The target was a cation transporter from Gammaproteobacteria, possibly a single domain of it.

Target sequence: MNEINLEQVRAAMFTDPGVKAVDDLRLVPAKEHGRAIAATITVAAPSVDLDLVHAVTARVLADQFGIDQVMLCFNDPGPVPPPPTAAPLKKL

Starting nanobody (the binder), numbered sequentially along the chain: QVQLAESGGGLVQPGGSLRLSCSASGGTFRIGLMGWYRQAPGKQRELVASILLRTDSNTNYADSVKGRFTISRDNVEKRVYLEMNNLKPEDTAVYYCNAVGPRPDYWGQGTQVTVSS

Computed backbone of the complex, before any changes:
Amino acid sequence: MNEINLEQVRAAMFTDPGVKAVDDLRLVPAKEHGRAIAATITVAAPSVDLDLVHAVTARVLADQFGIDQVMLCFNDPGPVPPPPTAAPLKKL
Amino acid sequence: QVQLAESGGGLVQPGGSLRLSCSASGGTFRIGLMGWYRQAPGKQRELVASILLRTDSNTNYADSVKGRFTISRDNVEKRVYLEMNNLKPEDTAVYYCNAVGPRPDYWGQGTQVTVSS
Repeated sequence: MNEINLEQVRAAMFTDPGVKAVDDLRLVPAKEHGRAIAATITVAAPSVDLDLVHAVTARVLADQFGIDQVMLCFNDPGPVPPPPTAAPLKKL
Repeated sequence: QVQLAESGGGLVQPGGSLRLSCSASGGTFRIGLMGWYRQAPGKQRELVASILLRTDSNTNYADSVKGRFTISRDNVEKRVYLEMNNLKPEDTAVYYCNAVGPRPDYWGQGTQVTVSS
């Protein structure tokens, strides 16, 4: 049985250094034939070339898993995370 | 437009070695991945090895060539090399260079590698 292992697919998506996080990775219906996946990628920096990440990711997944279509949504890395809650604010 | 030039193919005895080279030239493009694929008569084209041009060390190899083949890149130019050691008759194929950018992929014309005694 030739099943796609989504854990292995997720690991392979980190091949491109522009990929910081991968969420909502799932199989989706292909347009006509073959296999398709969808995922949400958080990019490592705002300057990351999204079209290039898509192209590299699609090639890697086609070569390793025979995936024919890769549908990606991109998130920016987001604002700088707030500092961890280090200490309560001084009060009283 | 990117053009790919392959070199280094030829005829070699089993157990021998070859080094393939591929250089990309032409317009300024964002190439993120380069690699080598091969196609033997009657078979589909298959990945041999690939290397990211955006990091120093991220490589991928087909299982059949691991430990025998090494892909590497020039730090300055869009050029990659494939060192092929301990060659076997089943490595006989046309080897194609490929470059991946945001637009359709670029492919070389291919270089023949023949392993025969």

All structures and binding effects described here were predicted by computation, and none was measured experimentally.

Design 1 introduced R30T and L33D into the starting nanobody and was strongly disfavored by the calculation. In the parent sequence, CDR1 Arg30 formed a salt bridge with target Asp49, while Leu33 packed against target Arg59. The variant could not be placed reliably on the target. Threonine cannot supply the positive charge and aspartate offers little nonpolar surface, so either loss may have mattered.

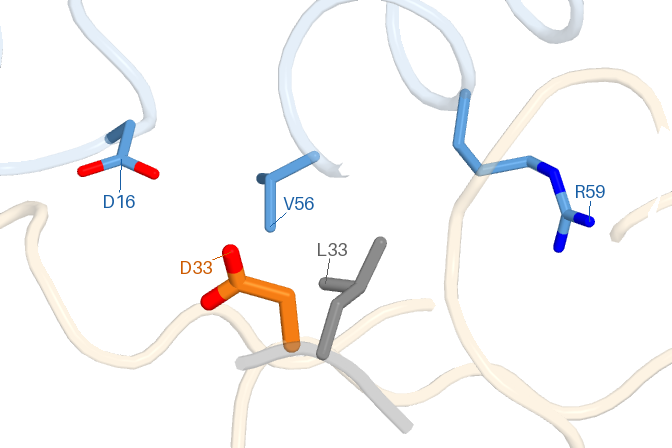
L33D laid onto the parent's pose near target Asp16, Val56 and Arg59, with the old side chain gray, the new one orange and target residues blue. Throughout, dashed lines are the polar contacts of just the one model drawn; a bond that most other predictions lack is treated as absent in the text.

Design 2, with L33E and D105V, underperformed badly in silico and had no dependable pose. Binder Leu33 and CDR3 Asp105 had both engaged target Arg59, the former by packing and the latter through a salt bridge. Moving the acidic group to position 33 apparently could not replace that arrangement.

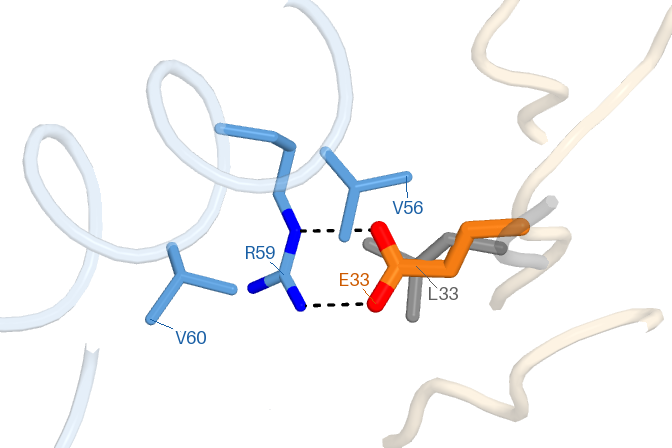
L33E with target Val56, Arg59 and Val60.

N58S and V100W made design 3, which was predicted to bind much more weakly. CDR2 Asn58 had only grazed target Thr15, whereas CDR3 Val100 lay against the helix bearing target Ala55, Val56 and Arg59. No convincing complex emerged, possibly because tryptophan was too bulky for the valine's place.

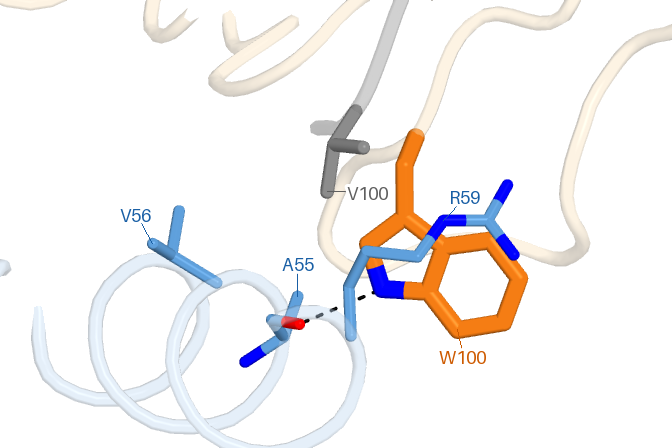
V100W with target Ala55, Val56 and Arg59.

Design 4 combined I31L, S57G, N58A and G101P and was disfavored. In the binder, Leu31 gained a faint contact with target Leu52, position 57 stayed clear of the target, and Ala58 lost the light touch on target Thr15. Pro101, like the glycine, skimmed target Leu52 and Ala55. Hydrogen bonds from binder Tyr37 and Asn98 to target Arg59 also disappeared, but the decline could not be traced to any one change.

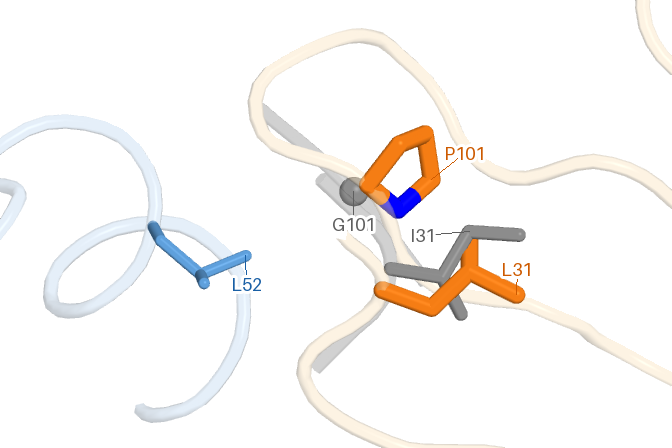
G101P and I31L near target Leu52, with the parent binder laid onto the new pose.

Design 5 carried R30Y, R54L, V100S and G101R, and the calculation disfavored it heavily. CDR2 Arg54 had formed a salt bridge with target Asp16 and packed against target Pro17 and Leu52. The mutations removed that charge and the one facing target Asp49, made binder position 100 polar and put a long side chain at 101. The pose was too uncertain to separate these effects.

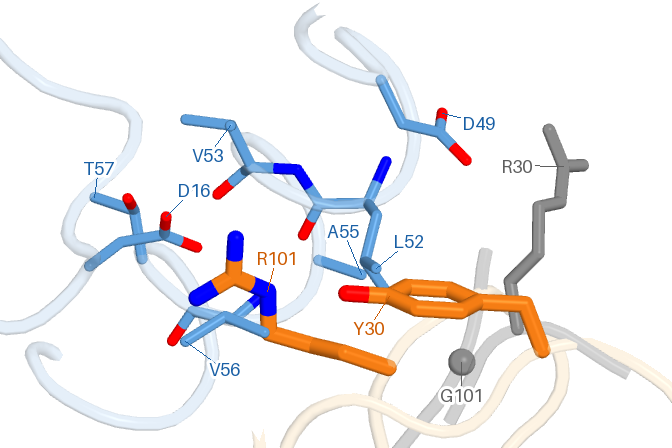
R30Y and G101R laid onto the parent's pose near target Asp16, Asp49, Leu52 and Val56.

With L33H and N98R, design 6 was predicted to bind far more weakly, and its placement was unresolved. Binder Leu33 had packed on target Arg59, and CDR3 Asn98 had hydrogen-bonded to it. An arginine at 98 might repel that target residue, while histidine is a polar substitute for leucine.

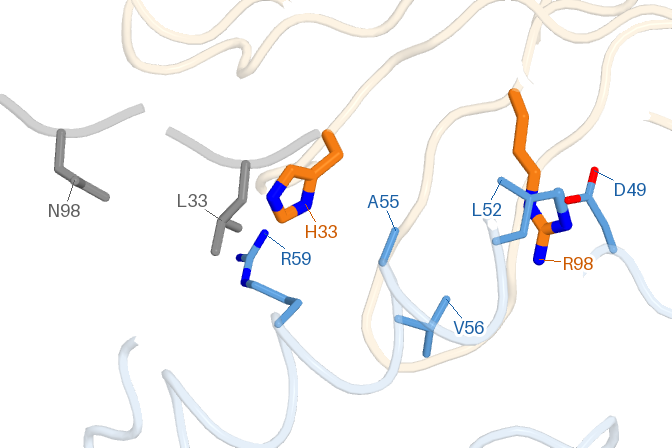
L33H and N98R with target Ala55, Val56 and Arg59.

G32V and R54K, in design 7, led to severe underperformance in silico. CDR1 Gly32 had sat just within reach of target Leu52 and Val56, perhaps leaving no room for valine. Lysine kept the charge of binder Arg54 but lacked its flat guanidinium group, which suits a carboxylate such as that of target Asp16. Without a trustworthy pose, both explanations remained tentative.

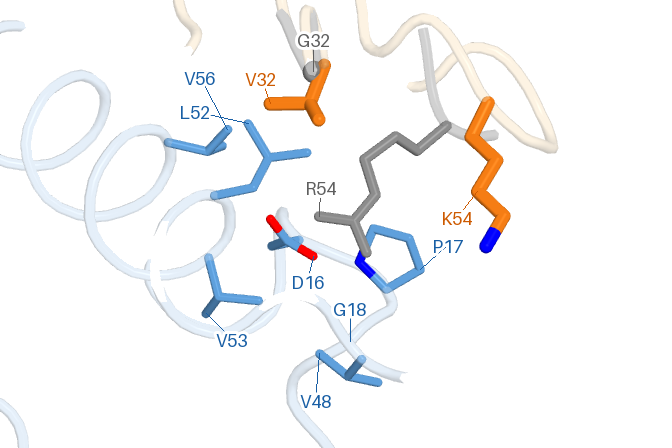
R54K and G32V laid onto the parent's pose near target Asp16, Pro17, Leu52 and Val56.

Design 8 paired R30Y with D105Q and was sharply disfavored. Both mutations neutralized binder residues that had formed salt bridges, with target Asp49 and Arg59 respectively. The lost charge pairing may explain why the model found no settled binding mode.

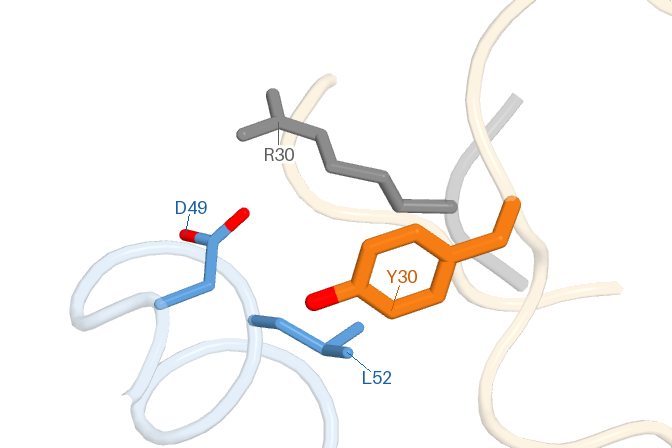
R30Y with target Asp49 and Leu52.

Design 9, bearing P104S and D105E, outperformed the parent sequence in silico. CDR3 position 104 made no stable target contact before or after, and Glu105 preserved the salt bridge with target Arg59. Binder Leu33 gained packing on target Val56, although the hydrogen bonds from binder Tyr37 and Asn98 to target Arg59 were lost. The longer acid or a more flexible loop may have eased the fit. This design became the parent sequence.

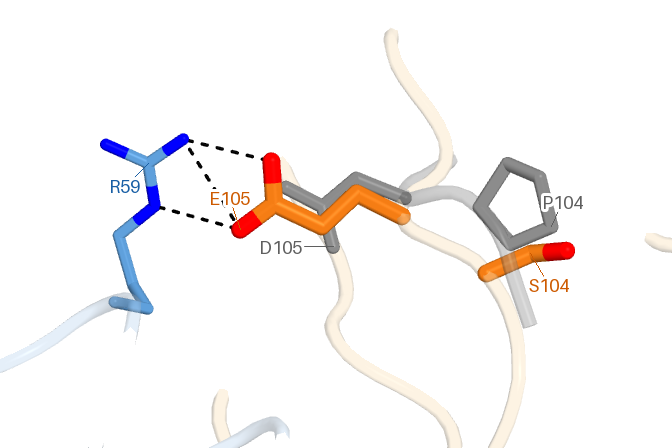
D105E and P104S with target Arg59.

R54L and P102T gave design 10, predicted to bind much more weakly than its new parent. Binder Leu54 kept the packing on target Pro17 but lost target Leu52 and the salt bridge to target Asp16. In CDR3, Thr102 retained the proline's contact with target Leu52 but not with target Asp51. Binder Leu33 and Val100 also withdrew from target Val56. A restored hydrogen bond from binder Tyr37 to target Arg59 and new packing of binder Asp56 on target Pro17 evidently did not compensate.

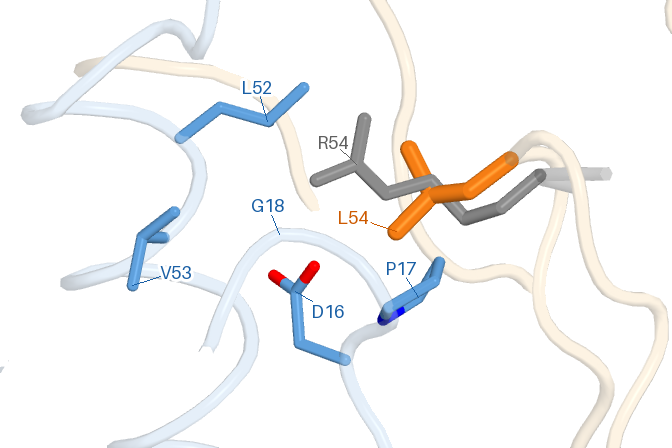
R54L with target Asp16, Pro17 and Leu52.

Design 11 contained R54G and T55P and underperformed in silico. Glycine gave up all the steady contacts of binder Arg54, probably the main cost, while Pro55 brushed target Pro17 as the threonine had. Elsewhere, binder Tyr37 hydrogen-bonded to target Arg59, binder Asn58 to the backbone of target Thr15, and binder Asn60 packed on target Gln64. These gains may have limited the damage.

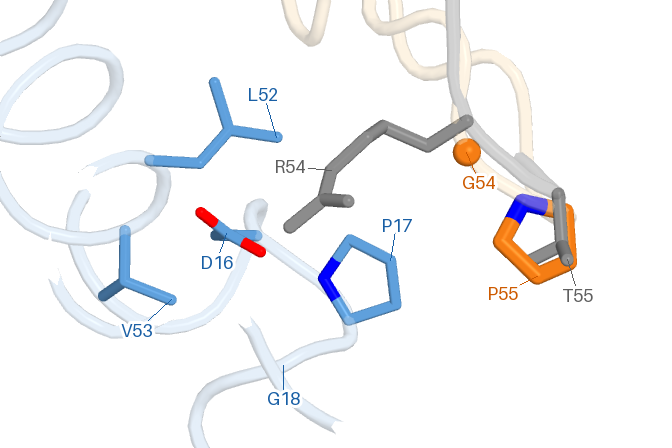
R54G and T55P with target Asp16, Pro17 and Leu52.

R30Y, L33I, R54L and G101F were combined in design 12, which the calculation strongly disfavored. In this parent, binder Arg30 only grazed target Asp49 and Leu52, Leu33 packed on target Val56 and Arg59, and Gly101 lay near target Leu52 and Ala55. The variant had no reliable pose. Losing the salt bridge from binder Arg54 to target Asp16 was a plausible cause, though not an isolated one.

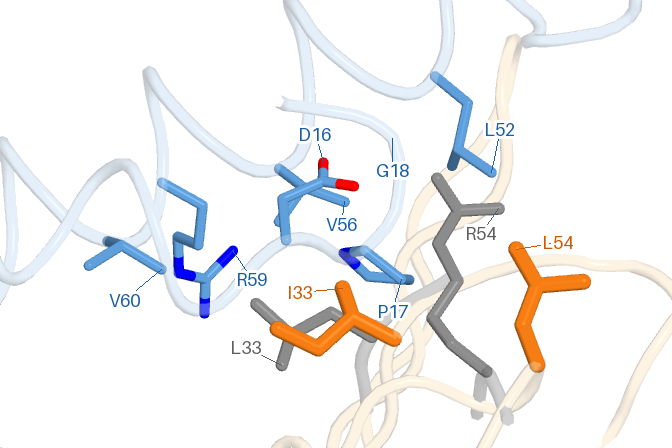
R54L and L33I with target Asp16, Pro17, Val56 and Arg59.

Design 13, with G101M and E105Y, performed about as well as the parent sequence in silico and was not carried forward. Binder Met101 made only the marginal contacts of the glycine. Tyr105 exchanged the salt bridge with target Arg59 for packing on target Ala55 and a hydrogen bond to its backbone, while binder Leu33 lost touch with target Val56. The salt bridge thus appeared replaceable when other contacts took its place.

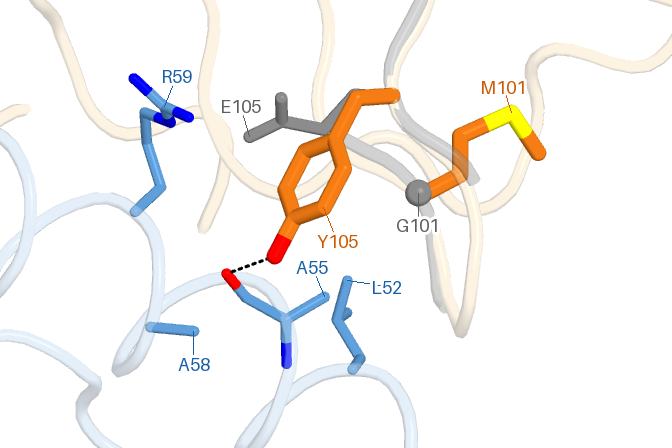
E105Y and G101M with target Leu52, Ala55, Ala58 and Arg59.

N58R and G101P produced design 14, which was predicted to bind more tightly. The longer binder Arg58 packed against target Thr15, which asparagine had scarcely reached. Pro101 still only skimmed target Leu52 and Ala55, but may have stiffened CDR3. Although the new packing offered the simplest explanation, neither mutation was tested alone. Both passed into the parent sequence.

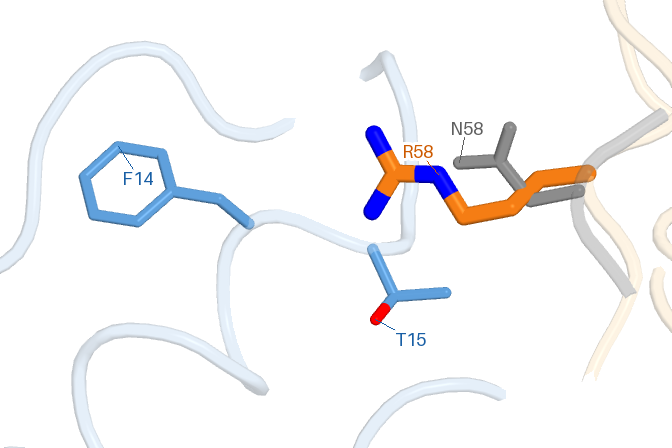
N58R with target Phe14 and Thr15.

Design 15 introduced R54N and V100K and fell far below this parent in silico. Asparagine lacked the reach and charge that binder Arg54 had offered target Asp16. Lysine put a positive charge where binder Val100 had packed on target Ala55 and Arg59, a likely mismatch. No credible pose was obtained.

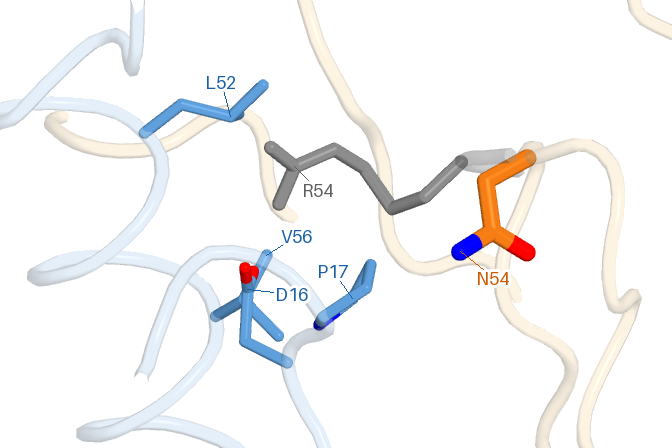
R54N laid onto the parent's pose near target Asp16, Pro17, Leu52 and Val56.

N98D and V100F, in design 16, were strongly disfavored, again with an uncertain pose. Binder Asn98 by now made only slight contact with target Arg59, and a negative charge there did not rescue the pair. Phenylalanine at binder position 100 may have crowded target Ala55 and Arg59, as suspected for tryptophan.

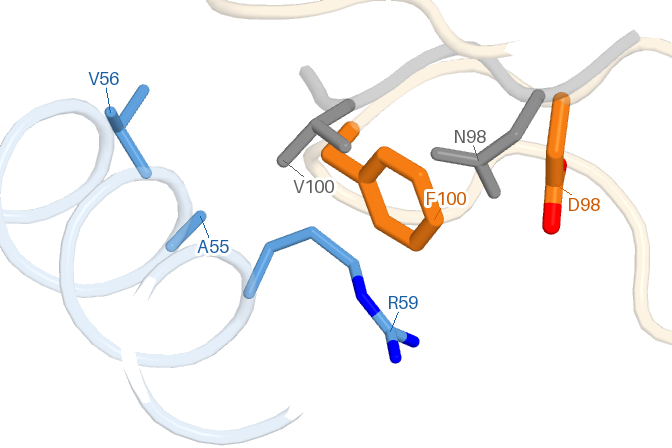
V100F and N98D with target Ala55, Val56 and Arg59.

Design 17 brought together F29E, I31L, L33I and R103Y and was favored by the calculation. Binder position 29 remained out of steady contact, and Leu31 lightly touched target Leu52. Ile33 packed on target Val56 and Arg59, where the leucine in this parent had packed only on the arginine. In CDR3, Tyr103 replaced a salt bridge to target Asp51 with a hydrogen bond and kept the packing there. Fuller nonpolar contact may have helped, but I31L and L33I had also appeared in disfavored combinations, so the gain belonged to the set. All four were adopted into the parent sequence.

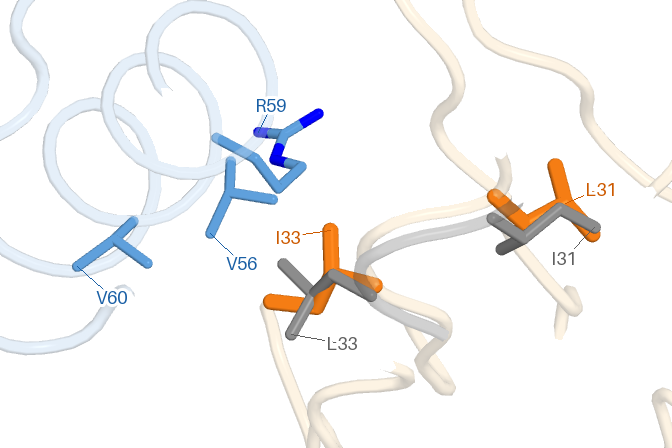
L33I and I31L with target Val56, Arg59 and Val60.

With R30K and R54I, design 18 was predicted to bind far more weakly. Binder Lys30 maintained the salt bridge with target Asp49. Ile54 retained only the packing on target Pro17, losing target Asp16 and Leu52, while binder Asp56 gained contact with target Pro17. Position 54 was therefore the likelier source of the decline.

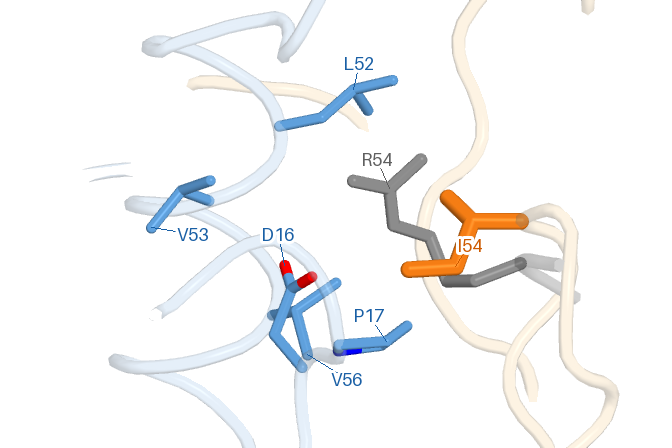
R54I with target Asp16, Pro17 and Leu52.

Design 19, with L31S and G32S, underperformed by a wide margin in silico and could not be positioned with confidence. Binder Leu31 had only brushed target Leu52, and Gly32 target Leu52 and Val56. Such light contacts did not explain the result, although position 32 may need glycine's small size or backbone freedom.

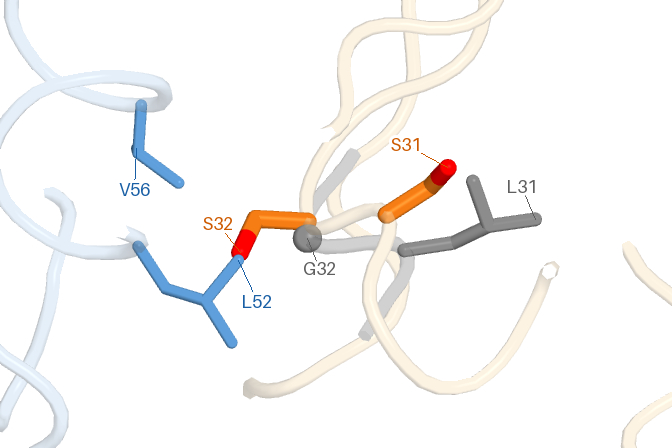
G32S and L31S with target Leu52 and Val56.

Design 17 was the best overall. It carried F29E, I31L, L33I, N58R, G101P, R103Y, P104S and D105E, had a confidently modelled interface and was predicted to bind much more tightly than the starting nanobody.

Final sequence: QVQLAESGGGLVQPGGSLRLSCSASGGTERLGIMGWYRQAPGKQRELVASILLRTDSRTNYADSVKGRFTISRDNVEKRVYLEMNNLKPEDTAVYYCNAVPPYSEYWGQGTQVTVSS

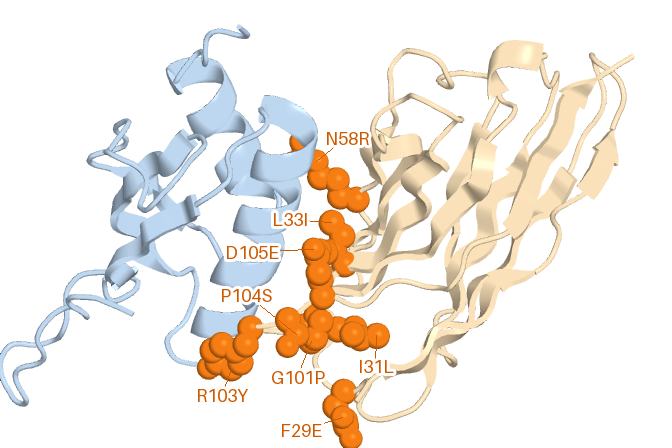
The final complex, with the target pale blue, the binder pale orange and side chains differing from the start shown as orange spheres.

Overall, the predictions favored a binder that paired with the target's exposed charges and laid compact nonpolar side chains against its helix. Binder Arg54 bridged to target Asp16 and packed on target Pro17 and Leu52, and every design replacing it underperformed, even with lysine. A basic residue at binder position 30 matched target Asp49. Glu105 matched target Arg59, although tyrosine was tolerated there alongside G101M.

Along the helix, the calculation favored binder Ile33 or Leu33 against target Val56 and Arg59, Val100 against target Ala55 and Arg59, and Pro102 against target Asp51 and Leu52. Binder Tyr103 added a hydrogen bond to target Asp51, and binder Leu52 and Arg58 covered target Thr15. Framework Tyr37 and Leu47, never mutated, packed on target Asp63, with the tyrosine hydrogen-bonding to it and to target Arg59.

The predictions argued against replacing binder Arg54, adding a side chain at Gly32, placing polar or acidic residues at position 33, or putting aromatic, polar or charged residues at position 100. Because mutations were always tested in combination, each of these preferences remained an inference.